# Mutational analysis of an antibody Fv modelled against SsgA

The target was the *Streptomyces* sporulation and cell division protein SsgA: MPQHPVAPLPAPRVLTRPMAMELLTPDVAVRIDTTVGYDSRDPHALSIAFHLLGEDTVVWRVDREMILTGSLQPAGDGEVRLRPAPDGGLLLRLGRAGQRAVVRCEQEALGRFVRDTFVLVPQGTEERHIDWGPLLASLRR

The starting Fv, numbered sequentially along each chain, was: VH: EVQLVQSGAEVKKPGESLKISCKASGYSFTKFEIGWVRQMPGKGLEWMGIIAPGNSGTRYSPSFQGQVTISADKSISTAYLQWSSLKASDTAMYYCARITLFNPALAYWGQGTLVTVSS VL: DIQMTQSPSSLSASVGDRVTITCQASQDINDDLNWYQQKPGKAPKLLIYDALVLFTGVPSRFSGSGSGTDFTLTISSLQPEDIATYYCQQDDESYPSTFGQGTKVEIK

Computed backbone of the complex, before any changes:
Amino acid sequence: MPQHPVAPLPAPRVLTRPMAMELLTPDVAVRIDTTVGYDSRDPHALSIAFHLLGEDTVVWRVDREMILTGSLQPAGDGEVRLRPAPDGGLLLRLGRAGQRAVVRCEQEALGRFVRDTFVLVPQGTEERHIDWGPLLASLRR
Amino acid sequence: EVQLVQSGAEVKKPGESLKISCKASGYSFTKFEIGWVRQMPGKGLEWMGIIAPGNSGTRYSPSFQGQVTISADKSISTAYLQWSSLKASDTAMYYCARITLFNPALAYWGQGTLVTVSS
Amino acid sequence: DIQMTQSPSSLSASVGDRVTITCQASQDINDDLNWYQQKPGKAPKLLIYDALVLFTGVPSRFSGSGSGTDFTLTISSLQPEDIATYYCQQDDESYPSTFGQGTKVEIK
Repeated sequence: MPQHPVAPLPAPRVLTRPMAMELLTPDVAVRIDTTVGYDSRDPHALSIAFHLLGEDTVVWRVDREMILTGSLQPAGDGEVRLRPAPDGGLLLRLGRAGQRAVVRCEQEALGRFVRDTFVLVPQGTEERHIDWGPLLASLRR
Repeated sequence: EVQLVQSGAEVKKPGESLKISCKASGYSFTKFEIGWVRQMPGKGLEWMGIIAPGNSGTRYSPSFQGQVTISADKSISTAYLQWSSLKASDTAMYYCARITLFNPALAYWGQGTLVTVSS
Repeated sequence: DIQMTQSPSSLSASVGDRVTITCQASQDINDDLNWYQQKPGKAPKLLIYDALVLFTGVPSRFSGSGSGTDFTLTISSLQPEDIATYYCQQDDESYPSTFGQGTKVEIK
């Protein structure tokens, strides 16, 4: 019995960009190099890879729409929170109490990257880039 | 060294206007928010509101919304608290304070400005 | 508004005693809780932020704990210079910040 045809998933698209950020403490700001990434197979999120000298790279997954919201007003939850910086940048608070880091980045630079991800996968079309097969298979078990 | 130096004590009558100041030094003024806290005689601390001097954005406690104006002049690294018409119930100590980093924990405090409003 | 209730309102203890002060939020504030010390005639000082992180220069005898709605400030060995009123404060950015009513600490 024929079924409705299902459109094939689009070819994966990946975007990466080096981006300098500042790791903040109450007294000083320390420049830290990052790589911001986007993979259309995980269409809702950016990855931010923090490159620490002499340490393993630490990667955080951040919702791309939360970045837009956090550029205007506080957004997020207990482990990832964003808000406008007092100087016009963007602040990210990452982690749990006792193991938190506060990072500042240029709002324009991150905003441009987010806009580029929406060129690749427009808002409202994210579902078309997700392979639901594994999840649906797990629900049938 | 982070310092917040507030203007001197004020004695005013009900109905008069007042603007008190908080001059900041020892850090980049536009990188940190400044909050204002009221302490009525013999009472606890009350959060009034906060300003981001870099973009002049403000947030007020509902108890103080419309009752005071918080402002800043970044050219002289100074924040202000202002009343258009003082009441006797405005008699209190007023502190300015700078936040720590992300959350508005108040890390560095001014010495306070005593405002006395009496007829 | 989130209400912050401290207990006790005051206490009296001897030098060297372990002192605990509690703070209860009217709703879940995660770990967005700060502690301040105010000595008579002085501006408050930040002791602890994010429920458990000591601010720069604060003696290690001070510690904070808790999350959600119940929080504790502990002084492991009370010193004469710790005579003060202590305040908790919630700073969850979804709500206007509020302080507890304060706890006065005295030496017997």

All structures and binding outcomes below are computer predictions, not measurements.

## Light D50N and E93D

Light D50 formed salt bridges with target R93 and R100, while light E93 paired with target R83 and lay against P74. The D50N/E93D mutant was predicted to bind less avidly than the working design, initially the starting Fv. It could not be placed reliably on the target. Neutralizing one carboxylate and shortening the other may have impaired pairing with the arginines, but the mutations were not separated.

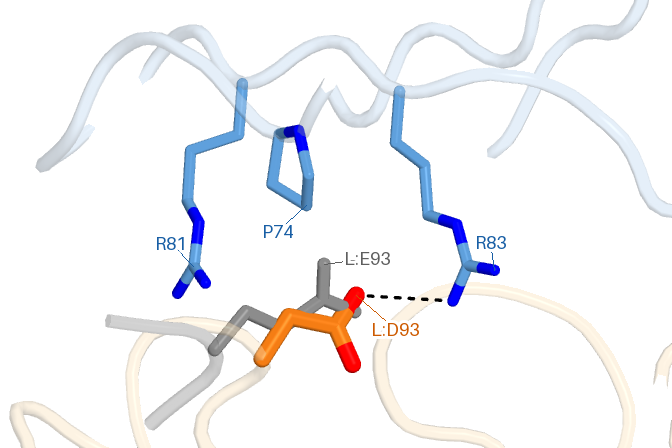
Light E93D near target P74, R81 and R83, with the old side chain gray, the new one orange and target residues blue. These views use one predicted model apiece and draw its polar contacts as dashes; some don't hold up in repeat predictions, and the text doesn't count them.

## Heavy K31S and N103S

Heavy K31 paired with target D87 but sat near the like-charged R104, and heavy N103 grazed target R93. The candidate was classified as affinity-reducing in the prediction. Its placement was uncertain, leaving no contacts to show which serine mattered.

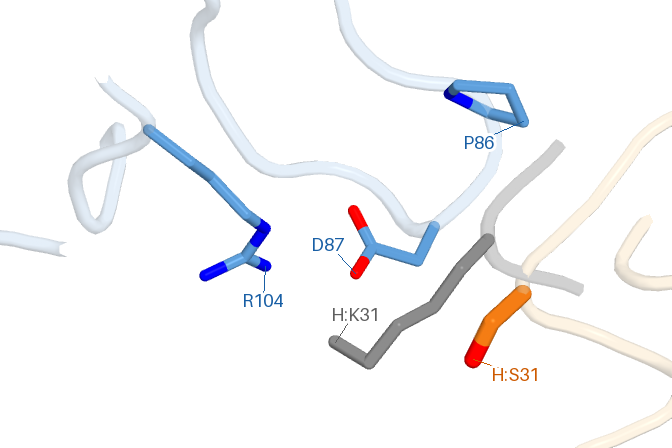
Heavy K31S with target P86, D87 and R104.

## Light D50Y

This mutation put a neutral ring in place of the aspartate bridging target R93 and R100. Predicted affinity was lowered relative to the working design. No dependable pose emerged, but the result suggested that these arginines preferred a small, acidic partner, as did the earlier candidate containing D50N.

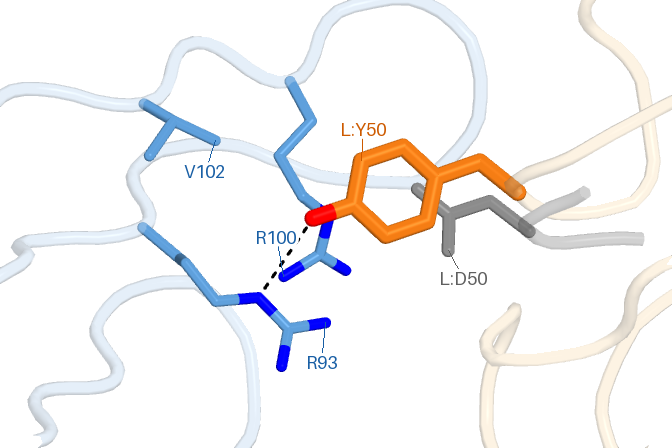
Light D50Y with target R93, R100 and V102.

## Heavy E33Q

Heavy E33, in CDR-H1, formed a salt bridge with target R83 and rested on P86. The E33Q variant was computed to be by far the weaker binder, and its binding mode was unresolved. Glutamine keeps nearly the same shape, so loss of the charge was the likely cause.

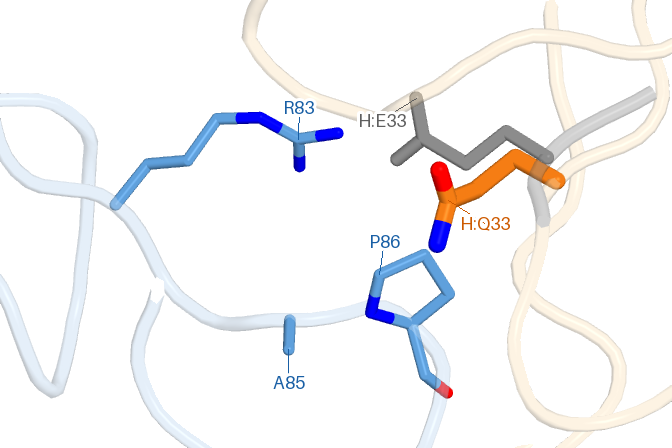
Heavy E33Q, laid onto the earlier design's pose, with target R83, A85 and P86.

## Heavy T30S and light D50R

Heavy T30 made a main-chain hydrogen bond with target D87, and light D50 paired with target R93 and R100. The modelled association was weaker than in the working design, again without a reliable pose. Serine can keep a backbone bond, so repulsion between arginines was the more plausible explanation, although neither mutation was isolated.

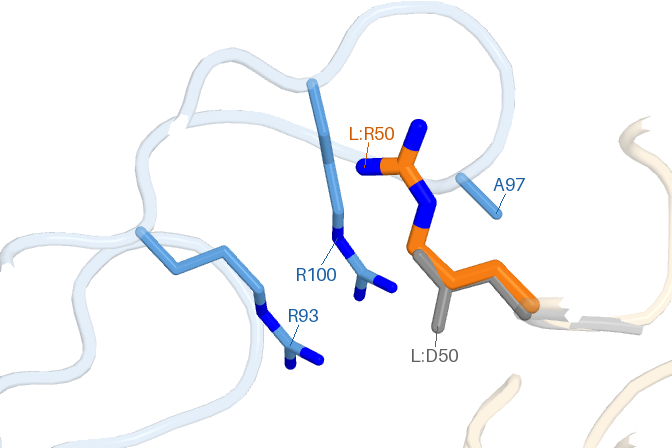
Light D50R, laid onto the earlier design's pose, with target R93, A97 and R100.

## Heavy F102Y

Heavy F102, in CDR-H3, lay against target R81–R83, L91–R93 and V102, with its backbone hydrogen-bonded to R83. F102Y made the Fv a much better predicted binder and was carried forward.

The pose shifted. Heavy Y102 now contacted target P26, R100 and V102, and its backbone bonded to R93. Heavy T100 reached target P26, while heavy L101 gained a main-chain bond with P26 and packing on V28. The heavy T30 bond to target D87 and the heavy A52 contact with P86 disappeared. A more polar residue may have favored this repositioning, with the benefit spread along the loop.

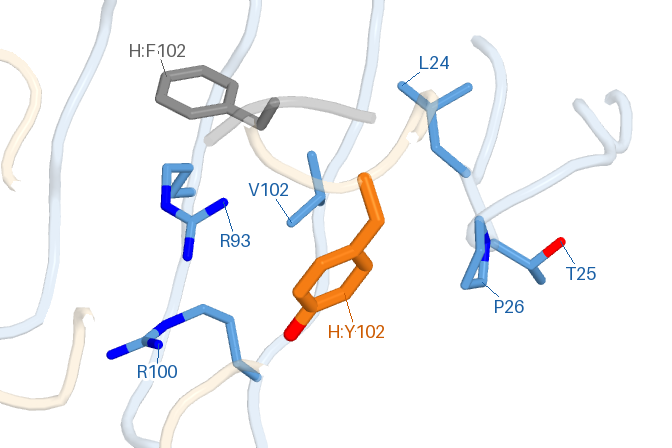
Heavy F102Y, with the earlier binder laid onto the variant's pose, among target L24, T25, P26, R93, R100 and V102.

## Heavy G54F

Heavy G54, in CDR-H2, had no persistent contact with the target. The G54F mutant was expected to bind more avidly and became the working design. The ring settled on target D87 and G88, probably covering loop surface that glycine could not reach. Target R93 also exchanged its salt-bridge partner, from light D50 to light E93.

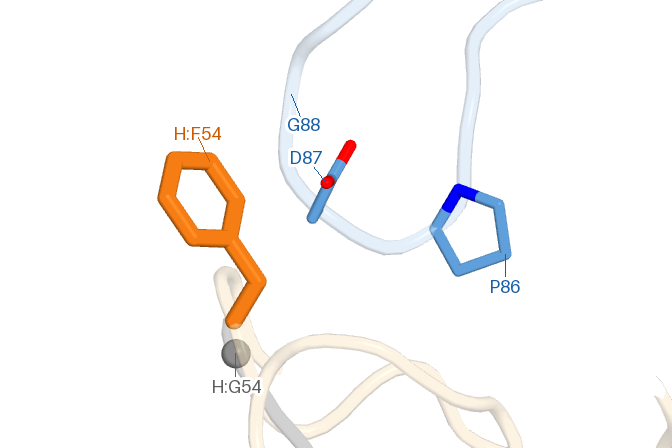
Heavy G54F with target P86, D87 and G88.

## Heavy K31S and F54G

Heavy K31 rested on target D87, and heavy F54 covered D87 and G88. The predicted classification was affinity-reducing. Neither new residue held a steady contact, and the salt bridge from heavy E33 to target R83 was lost. Removing the recently added ring could account for the decline, though K31S might have contributed.

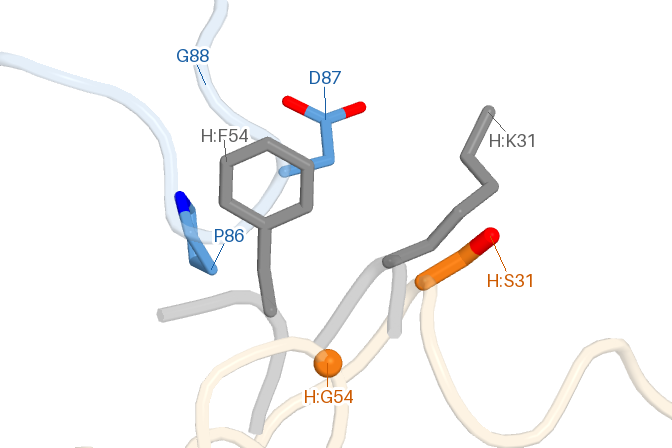
Heavy F54G and K31S with target P86, D87 and G88.

## Light D31G and S94Y

Light D31 paired with target R100 and both touched A97 and hydrogen-bonded to its backbone. Light S94, in CDR-L3, only brushed target P74. Together the mutations raised predicted affinity, and both were retained.

Light Y94 packed against target P74, A75 and R81 and bonded to the backbone of A75 and G76. Light G31 kept little contact, but light N30 engaged target R81 and R100. Light D32 traded target R81 for R93, and light E93 lost its bridge to R83. Tyrosine's reach and glycine's flexibility may each have helped, and their effects were not separated.

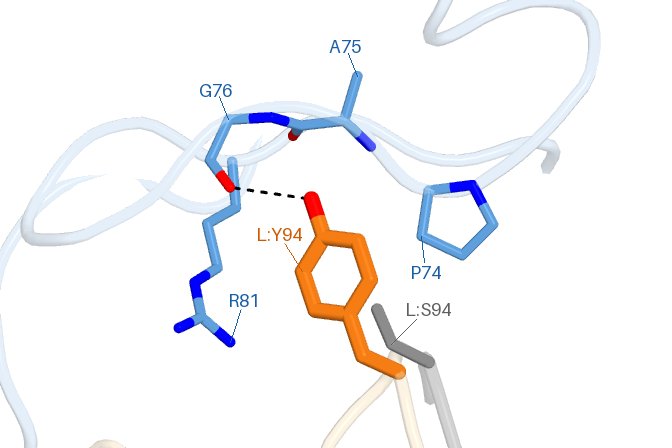
Light S94Y with target P74, A75, G76 and R81.

## Light Y49W

Light Y49, a framework residue, lay against target P26. Built from the working design, the Y49W variant was the weaker binder in the prediction. Tryptophan still contacted P26, while light D50 lost its packing on target A97. The larger ring may have disturbed its neighbor, but the contacts gave no firm explanation.

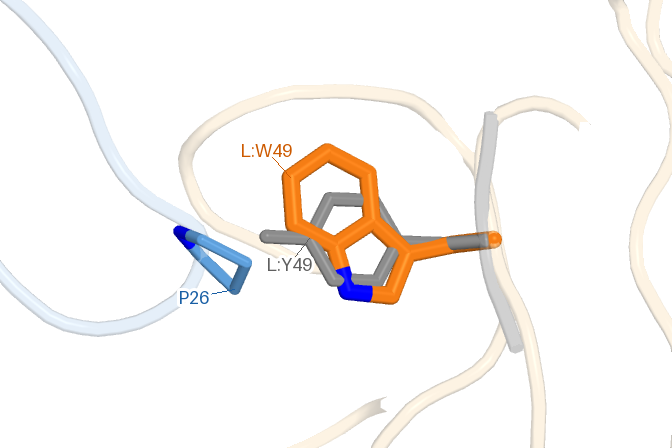
Light Y49W with target P26.

## Heavy L101G

Heavy L101 packed against target L24, V28 and A29 and made a main-chain bond with P26. In the L101G variant, the computed association was far weaker. Glycine kept no lasting contact, heavy T100 left target P26, and heavy Y102 lost its bond to the target R100 backbone. Leucine apparently both covered a hydrophobic patch and held CDR-H3 in position.

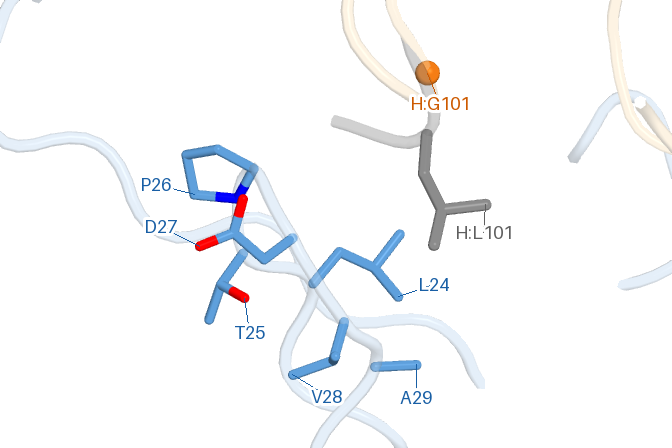
Heavy L101G with target L24, T25, P26, D27, V28 and A29.

## Heavy T100L and light Y94R

Heavy T100 rested on target P26, while light Y94 packed on target P74, A75 and R81 and bonded to the backbone of A75 and G76. The pair made the Fv a much poorer predicted binder. Heavy L100 only skimmed P26, which light Y49 and F55 also released, and light R94 only skimmed P74, G76 and D77. Lost packing at either site, or added positive charge near target R81, could have been responsible.

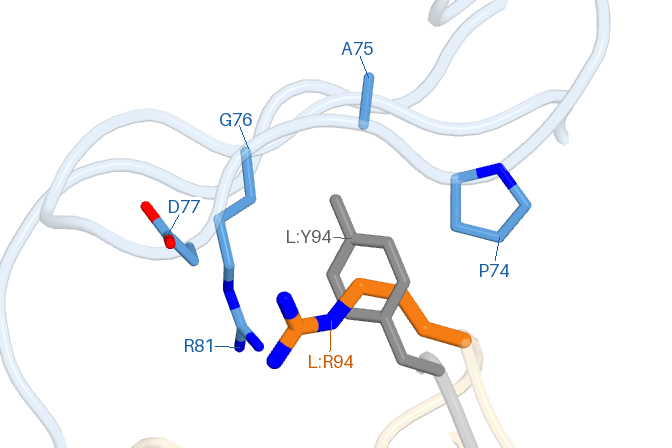
Light Y94R with target P74, A75, G76, D77 and R81.

## Light D32W and Y49W

Light D32 formed salt bridges with target R93 and R100, and light Y49 contacted target P26. The double mutant was predicted to bind far less avidly than the working design. The tryptophans touched the same residues, but without the charge pairing, and light N30 left target R81. Since Y49W alone had cost less, replacing the aspartate probably deepened the loss.

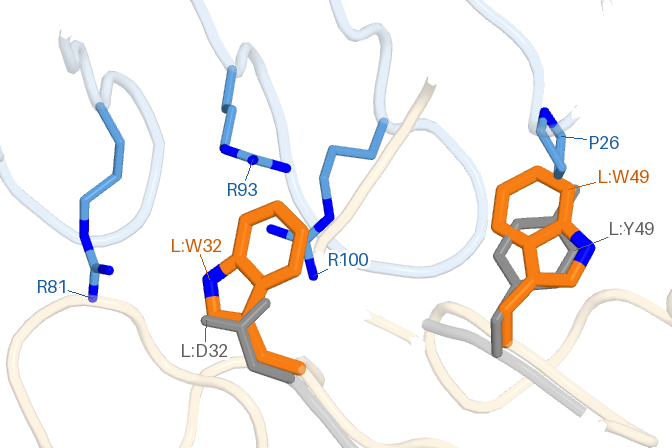
Light D32W and Y49W with target P26, R81, R93 and R100.

## Heavy F54G and T100W

Heavy F54 covered target D87 and G88, and heavy T100 lay on target P26. The candidate was classified as strongly affinity-reducing by prediction. Heavy G54 merely grazed target P86. Heavy W100 packed on target T25 and P26 and bonded to the T25 backbone, but heavy L101 lost its bond to P26 and its packing on V28 and A29. The bulky ring may have displaced the leucine, compounding the removal of F54.

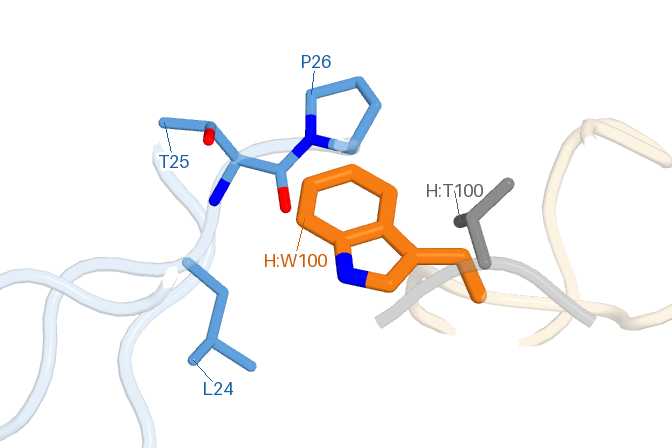
Heavy T100W with target L24, T25 and P26.

## Heavy K31S

In the working design, heavy K31 paired with target D87 and lay close to R104. Predicted affinity was neither appreciably raised nor lowered, and K31S was not adopted. Serine made only marginal contact with target P86 and D87, so relief of repulsion may have offset the lost salt bridge. This pointed to the accompanying mutations in the earlier K31S candidates, although their backgrounds differed.

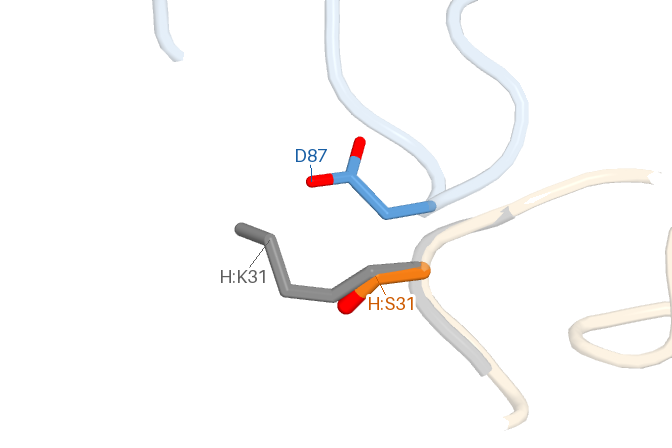
Heavy K31S with target D87.

## Heavy Y102N

Heavy Y102 packed on target T25, P26 and V102 and hydrogen-bonded to the R100 backbone. The Y102N variant was predicted to be about as strong a binder, and tyrosine was kept. Asparagine contacted target L24, T25, P26 and V102 without that bond, while light D50 gained a main-chain bond with target G98. The ring thus appeared dispensable in this pose, consistent with F102Y having acted through polarity and repositioning.

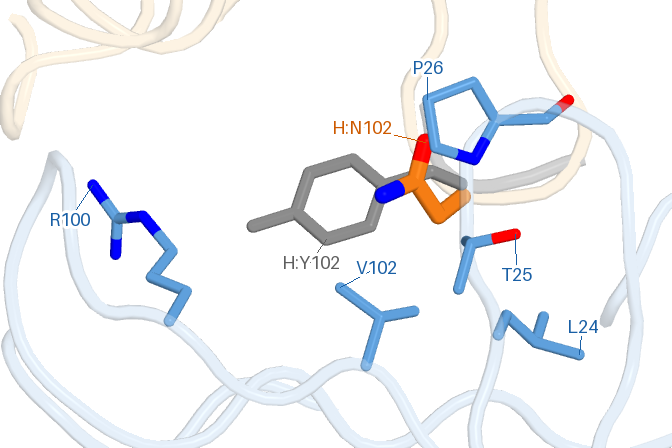
Heavy Y102N with target L24, T25, P26, R100 and V102.

## Final design and requirements of the target

The best design carried heavy G54F and F102Y and light D31G and S94Y. It had a confidently modelled interface and was predicted to bind far better than the starting Fv.

Its sequence was: VH: EVQLVQSGAEVKKPGESLKISCKASGYSFTKFEIGWVRQMPGKGLEWMGIIAPFNSGTRYSPSFQGQVTISADKSISTAYLQWSSLKASDTAMYYCARITLYNPALAYWGQGTLVTVSS VL: DIQMTQSPSSLSASVGDRVTITCQASQDINGDLNWYQQKPGKAPKLLIYDALVLFTGVPSRFSGSGSGTDFTLTISSLQPEDIATYYCQQDDEYYPSTFGQGTKVEIK

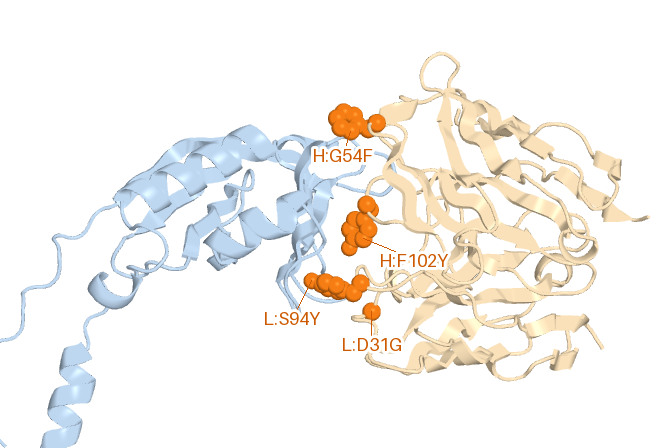
The final complex, with the target pale blue, the Fv pale orange and side chains that differ from the start as orange spheres.

The predictions favored acidic residues facing the target's arginines. Light D32, D50, D92 and E93 paired with target R81, R93 and R100, although D92 was never varied. Heavy E33 needed its charge in the starting pose but only packed on target P86 in the final one.

Along target L24–A29, they favored a hydrophobic side chain at heavy L101, a compact one at heavy T100 and a polar one, tyrosine or asparagine, at heavy position 102. Aromatic residues suited the flanking loops, with heavy F54 on target D87 and G88 and light Y94 on target P74–G76, the latter introduced together with light G31. Heavy position 31 tolerated lysine or serine.

The predictions argued against neutralizing or reversing the charges opposite the arginines, stripping heavy L101 or F54 to glycine, and enlarging light Y49. Bulkier residues at heavy position 100 and arginine at light position 94 were also disfavored, though only in combination with other mutations.